Stepwise mutation of a nanobody against a sigma-70 region 4 domain protein

The target was an RNA polymerase sigma factor 70 region 4 type 2 domain-containing protein from a Bacillota bacterium: MKVLKHIKKYVEGELFNYPIYKEALLQIKENTFLQQSANNLVPATKDKVPHPFLDRSTIRMEASISAIEDVLSILPEKYRRLIELRYFRSYKVGQVVDELDICVRNFFNYRDEAISFFAVRFGLI

The starting binder was a 123-residue nanobody: QVQLQESGGGLVQAGGSLRLSCTASGRTIIDYSMGWFRQAPGKDREFVAAIFPRSDATDNAGSVKGRFTISRDNAKNTVYLQMNSLKPEDTAVYYCAADLYGMSRVSSYYDYWGQGTQVTVSS

Predicted complex (target, then binder):
């Protein structure tokens, strides 16, 4: 199935953001744990309540990470390696095709097929 | 970050079984892709098996498929490699590795490594 250009761009954006989201979420989890462990006192004000904007951002990052990891767990290895190299490791297309020993045409075909799996999981198609 | 310690290596006769353990500290392994690699003398480090973050989905090298099983126990922060039907060619140092971003068969993408445990399979 052919994926619309704007859906493809959205999926690619989420894939490029995945390592950033993953690292940020781990830092948030670590900071929350350390704060709870160090803080035996209940704050007198609402200042410790996370900013609502940050809470929404955390929920969105978790949803994106979860959706991406669900798809990665069912993708065939060749598509999974392509996604990892291109989006998580930021390889250029030429580097990916050399690493995977494929041609440029197959790179784009495999990329588009993989993107359709993510688009379905994201509920975009 | 993540510190990894392998255990459970040793000498075993061909056809036997062995279970390797890899205990992590510093971070919980649920967020990581965990993998096992091995290196025989004079050879390059070889992918053995990996397990996805937050799931039980796994990937195994063809040479060990059906014989080796990777698993994890998040409560113990430990990854296991169950090795059955061992062959002399399985003799190697086995390394545990962790990668935050995905499951890869390429060792250079794993950021955290254990010190390794020797497995020797006698004929």
């Amino acid at each position: 199935m052919k994926v619309l250009k704007h859906i493809k761009k959205y999926v690619e954006g989420e894939l490029f953001n995945y390592p950033i989201y993953k690292e940020a979420l781990l830092q948030i989890k670590e900071n929350t744990f350390l704060q709870q462990s160090a803080n035996n006192l209940v704050p007198a004000t609402k200042d410790k309540v996370p900013h609502p904007f940050l809470d929404r951002s955390t929920i969105r990052m978790e949803a994106s990470i979860s959706a991406i990891e669900d798809v990665l767990s069912i993708l065939p290895e060749k598509y999974r390696r392509l996604i990892e190299l291109r989006y998580f490791r930021s390889y250029k297309v030429g580097q990916v095709v050399d690493e995977l020993d494929i041609c440029v045409r197959n790179f784009f075909n495999y990329r588009d097929e993989a993107i359709s799996f993510f688009a379905v999981r994201f509920g975009l198609i | 970050q993540v510190q990894l310690q392998e255990s459970g290596g040793g000498l075993v006769q061909a056809g036997g079984s062995l279970r390797l353990s890899c205990t992590a500290s510093g971070r919980t392994i649920i967020d990581y892709s965990m993998g096992w690699f091995r290196q025989a003398p004079g050879k390059d480090r070889e992918f053995v098996a990996a397990i996805f973050p937050r799931s039980d989905a796994t990937d195994n090298a063809g040479s060990v498929k059906g014989r080796f099983t990777i698993s994890r126990d998040n409560a113990k922060n430990t990854v296991y490699l169950q090795m059955n039907s061992l062959k002399p060619e399985d003799t190697a140092v086995y390394y545990c590795a962790a990668d935050l971003y995905g499951m890869s068969r390429v060792s250079s993408y794993y950021d955290y490594w254990g010190q390794g445990t020797q497995v020797t399979v006698s004929s």

The site was mostly helical and rich in charge. It ran along the target's Tyr18 to Glu30 and Glu69 to Tyr91, with Arg89 and Tyr91 in a loop. Numbering is sequential along each chain, not by an antibody scheme. All structures and effects here were model predictions, and none was tested experimentally. Each step mutated the baseline, the best binder so far.

Step 1 was Y109D in CDR3, where Tyr109 had packed against the target's Leu85, Arg89 and Tyr91 and hydrogen-bonded to the latter two. The predicted affinity was an improvement over the baseline. Asp109 formed salt bridges with the target's Arg81 and Arg89, suggesting that this basic patch suited a carboxylate better than a ring. The mutation was kept.

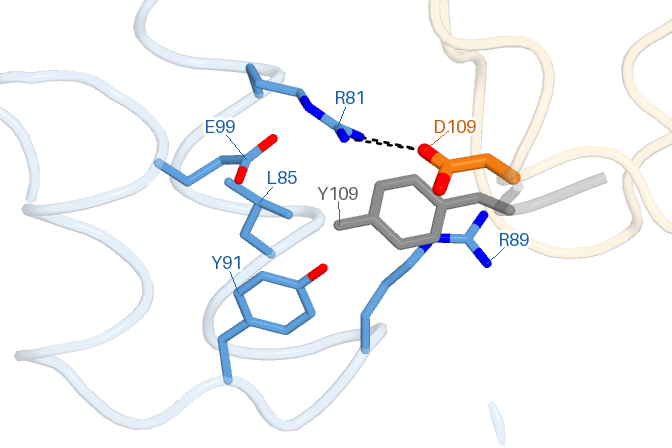
Y109D near Arg81, Arg89 and Tyr91, with the old side chain gray, the new one orange and target residues blue. Dashes in these pictures mark polar contacts in a single prediction; the text follows the consensus of the predictions, so the two can differ.

Step 2 was M103S+V106T in CDR3. The backbone of Met103 had hydrogen-bonded to the target's Arg80 and Glu84, and Val106 had rested on Arg81. With both in place, the modelled binder fell far short of the baseline. No reliable pose emerged, and the loss could not be assigned to either polar replacement.

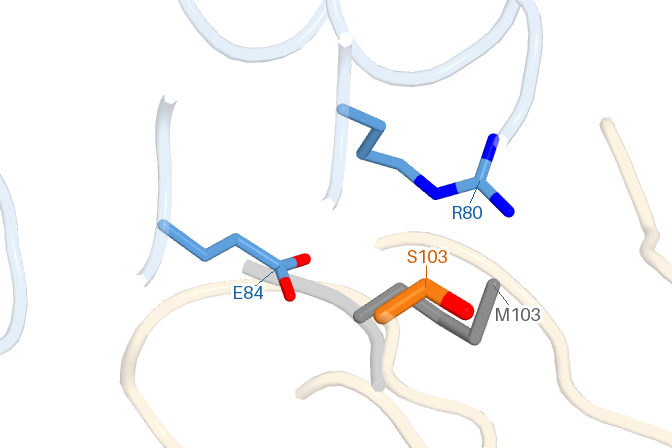
M103S beside the target's Arg80 and Glu84.

Step 3 was R27V+R54H+M103W+V106W. Arg27 in CDR1 and Arg54 in CDR2 had formed salt bridges with the target's Glu30 and Glu69, respectively; Met103 and Val106 sat as before. The model estimated that the set greatly diminished binding, and it could not place the binder with confidence. Removing the arginines or adding bulky tryptophans could each have contributed.

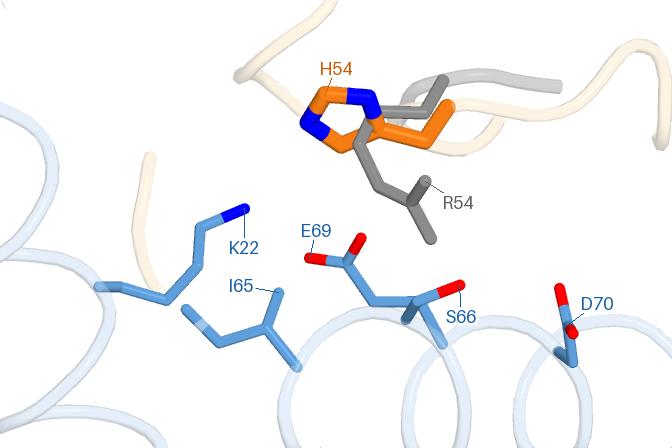
R54H laid onto the baseline pose, near the target's Lys22, Glu69 and Asp70.

Step 4 was M103N alone, again at the residue whose backbone met the target's Arg80 and Glu84. Predicted affinity showed a steep decline from the baseline, with no dependable pose. Asparagine can make the same backbone bonds, so methionine's flexible, nonpolar side chain probably helped hold the loop in position.

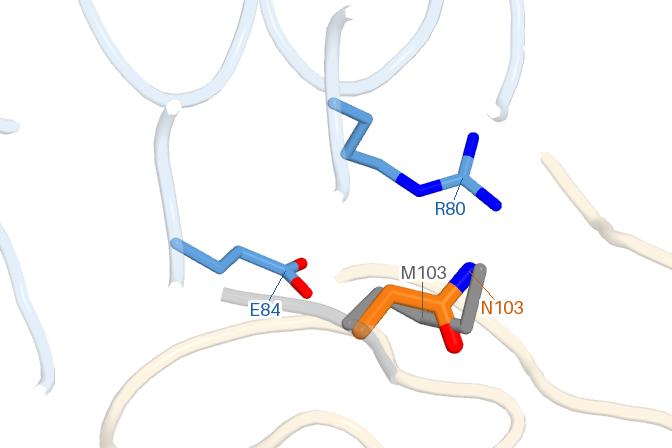
M103N laid onto the baseline pose, with the target's Arg80 and Glu84.

Step 5 was L100F in CDR3, where Leu100 had nestled against the target's Lys22, Glu23 and Leu26. With this mutation, the binder was expected to underperform the baseline badly. Its placement became uncertain, perhaps because a flat ring could not fit the helix surface as branched leucine did.

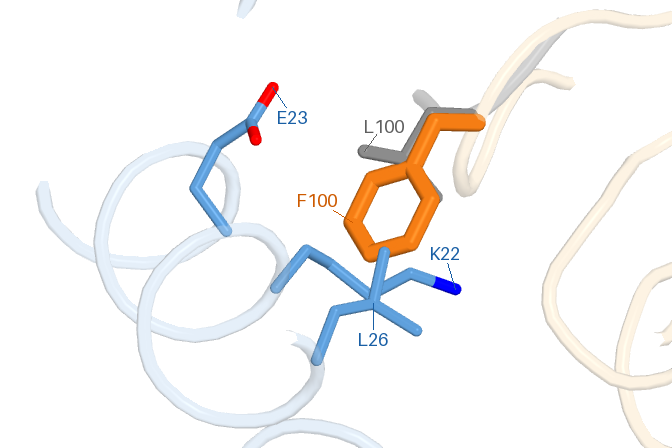
L100F laid onto the baseline pose, with the target's Lys22, Glu23 and Leu26.

Step 6 was A57Y in CDR2, where Ala57 had touched the target's Ser73. The model estimated that it weakened binding. No convincing pose was found, so contacts offered no explanation, though a rigid ring may have been awkward there.

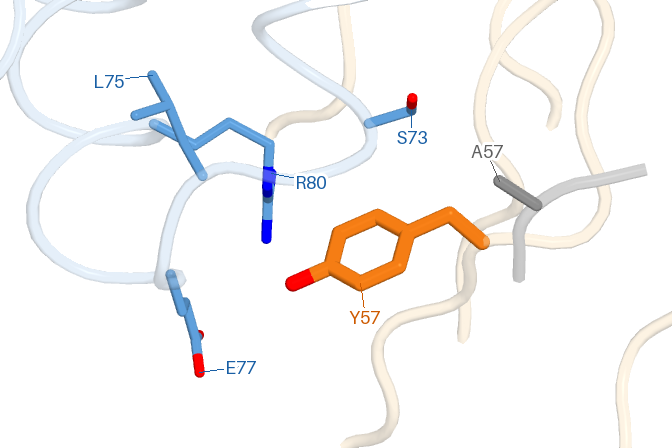
A57Y near the target's Ser73, Leu75, Glu77 and Arg80.

Step 7 was Y101S in CDR3. Tyr101 had lain against the target's Pro19 and Glu23, hydrogen-bonding to the glutamate. The affinity prediction was a decline from the baseline. Ser101 only grazed the target's Tyr18, Pro19 and Arg89, and was apparently too short to replace either the packing or the bond.

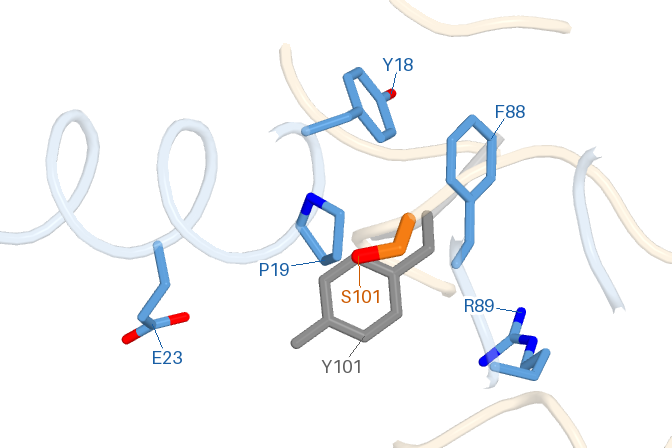
Y101S among the target's Tyr18, Pro19, Glu23 and Arg89.

Step 8 was R105A in CDR3. Arg105 had packed and formed a salt bridge with the target's Glu77, while lying near the like-charged Arg80. With alanine in place, the modelled binder trailed the baseline by a wide margin and had no settled pose. The arginine's reach to Glu77 likely outweighed any repulsion.

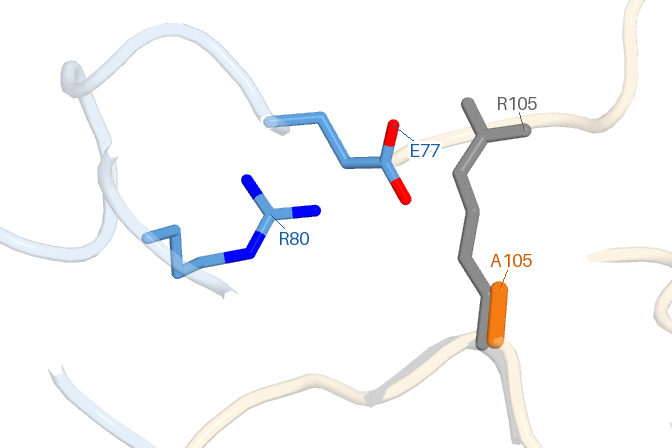
R105A laid onto the baseline pose, with the target's Glu77 and Arg80.

Step 9 was F52M+T58S in CDR2. Phe52 had packed against the target's Leu72, Ser73 and Arg80, while Thr58 had made no lasting contact. The model estimated that the pair boosted binding. Met52 kept Leu72 and Ser73 and exchanged Arg80 for Glu69, while Ser58 stayed clear of the target. A flexible chain may have followed the helix better, though neither mutation was tried alone. Both were carried forward.

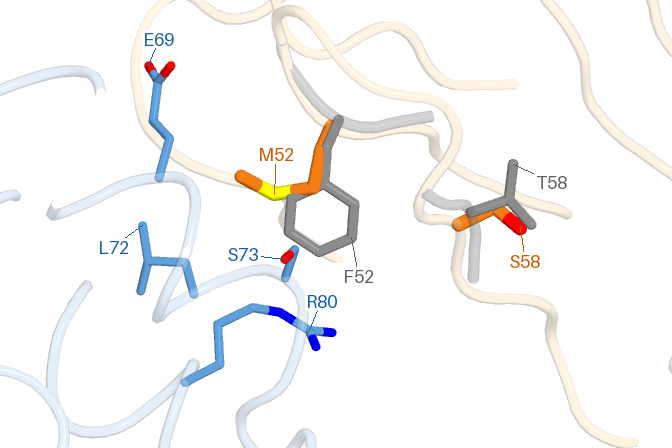
F52M+T58S with the target's Glu69, Leu72, Ser73 and Arg80.

Step 10 was S104L in CDR3, where Ser104 had only brushed the target's Glu84. Predicted affinity fell below the baseline. Leu104 packed against the target's Glu84 and Arg89, but the binder's Asp109 lost its salt bridge to Arg89, and its Arg105 shifted. The added packing apparently did not repay the disturbance.

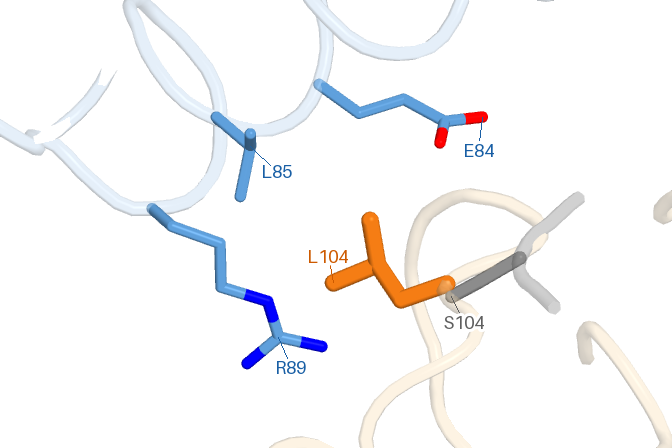
S104L with the target's Glu84, Leu85 and Arg89.

Step 11 was D31E+Y32F in CDR1. Asp31 had made a backbone hydrogen bond to the target's Lys22, packed on Leu26 and formed a salt bridge with Lys29; Tyr32 had skimmed Leu26. With both mutations, the binder was predicted to fall well behind the baseline. Yet Glu31 kept the same contacts and Phe32 settled onto Leu26, so the local contacts did not explain the drop.

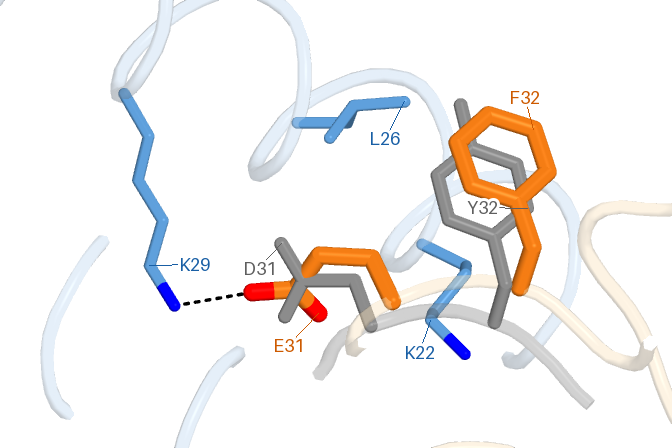
D31E+Y32F with the target's Lys22, Leu26 and Lys29.

Step 12 was L100W+M103D. Leu100 had packed along the target's Lys22, Glu23 and Leu26, with a backbone bond to Lys22, and the backbone of Met103 had held Arg80 and Glu84. The model estimated that binding dropped sharply, and it gave no trustworthy pose. Both positions had already resisted change, so either could have been responsible.

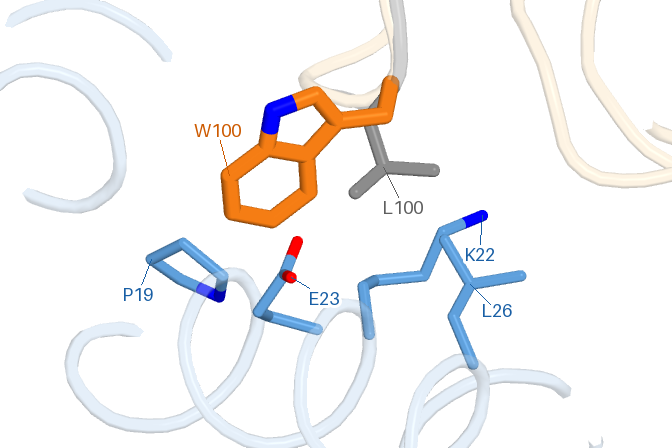
L100W laid onto the baseline pose, with the target's Pro19, Lys22, Glu23 and Leu26.

Step 13 was A57R+S58T+D99N+V106R. Ala57 had touched the target's Ser73, Ser58 had no steady partner, Asp99 had formed a salt bridge with Arg89, and Val106 had leaned on Arg81. Computed affinity improved over the baseline. Arg57 hydrogen-bonded to the target backbone at Leu72, Ser73 and Leu75, despite lying near Arg80. Asn99 hydrogen-bonded to Arg89, Arg106 packed and hydrogen-bonded with Tyr91, and the restored Thr58 remained uninvolved. Arginine can donate to carbonyls exposed at a helix end, which may explain why position 57 accepted it but not tyrosine. No mutation could be credited alone, and all were kept.

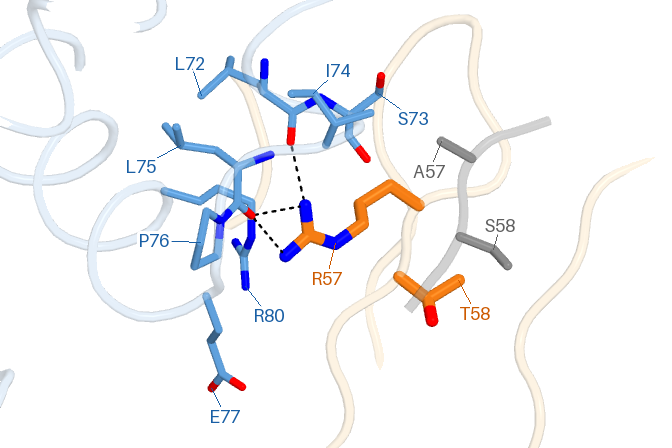
A57R+S58T near the target's Leu72, Ser73, Leu75 and Arg80.

Step 14 was R27F+Y32F. Arg27 had packed on the target's Leu26 and formed a salt bridge with Glu30, while Tyr32 had only just reached Leu26. With these in place, the modelled binder underperformed the baseline. Phe27 made no consistent contact and Phe32 added nothing. The lost salt bridge was a plausible cause, although Y32F had also been part of an earlier decline.

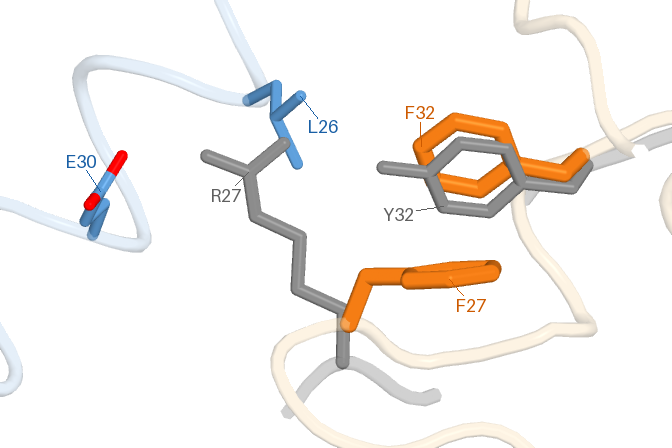
R27F+Y32F with the target's Leu26 and Glu30.

Step 15 was L100N+R105K. Leu100 had packed on the target's Lys22 and Glu23, with a backbone bond to Lys22; Arg105 had paired with Glu77 and lain against Arg81. The model estimated that binding was greatly reduced. Asn100 kept the backbone bond but packed only on Leu26. Lys105 lost Glu77 while staying near the positive Arg81, suggesting that charge alone could not replace arginine, though the two effects were not separated.

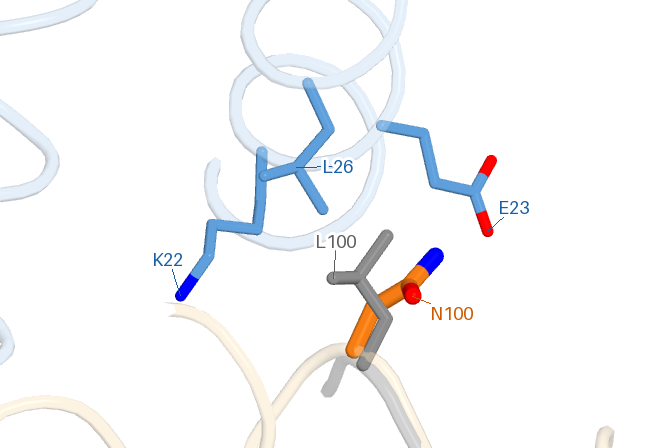
L100N with the target's Lys22, Glu23 and Leu26.

Step 16 was S104F, where Ser104 had by then been making only glancing contact with the target's Arg89. Predicted affinity rose above the baseline. Phe104 packed against the target's Glu84, Leu85 and Arg89. The binder's Arg106 gained a salt bridge to Glu99 and its Asp109 a backbone bond to Arg89, while its Asn99 let go of Arg89. Unlike leucine, the ring reached Leu85, which may explain the difference, although the baseline had also changed since step 10. The mutation was kept.

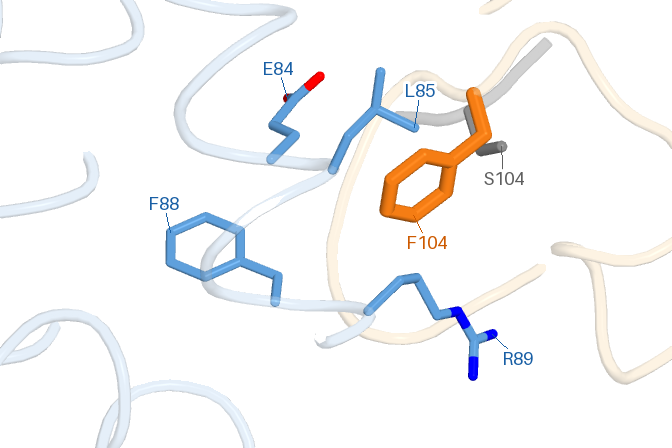
S104F with the target's Glu84, Leu85, Phe88 and Arg89.

The best design carried F52M+A57R+D99N+S104F+V106R+Y109D. It had a confidently modelled interface and was predicted to bind far better than the start: QVQLQESGGGLVQAGGSLRLSCTASGRTIIDYSMGWFRQAPGKDREFVAAIMPRSDRTDNAGSVKGRFTISRDNAKNTVYLQMNSLKPEDTAVYYCAANLYGMFRRSSDYDYWGQGTQVTVSS

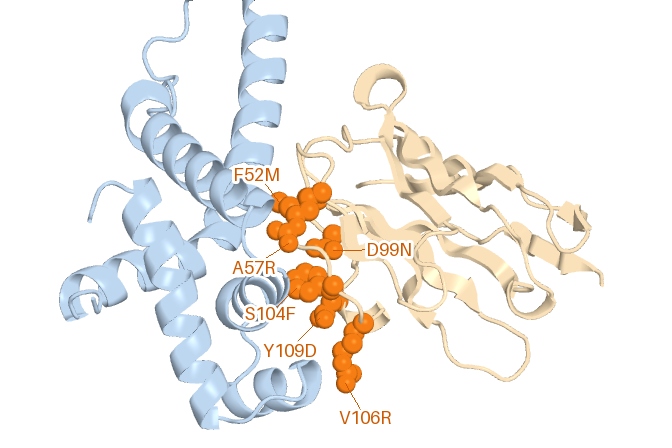
The final complex, with the target pale blue, the binder pale orange and side chains that differ from the start as orange spheres.

Overall, the predictions favored an interface carried by CDR3. It wanted Leu100 and Tyr101 against the target's Pro19 to Leu26, Met103 beside Arg80 and Glu84, and Arg105 paired with Glu77. Near the target's Arg89, it preferred an aromatic ring at binder position 104 and a carboxylate at 109. Met52, Arg57, Asn99 and Arg106 were favored only as parts of combined changes, and the best design retained Arg27 and Arg54 opposite the target's Glu30 and Glu69. The predictions argued against replacing Leu100, Met103 or Arg105, shortening Tyr101, or using tyrosine at 57 or leucine at 104. Even the conservative pair D31E+Y32F was best avoided.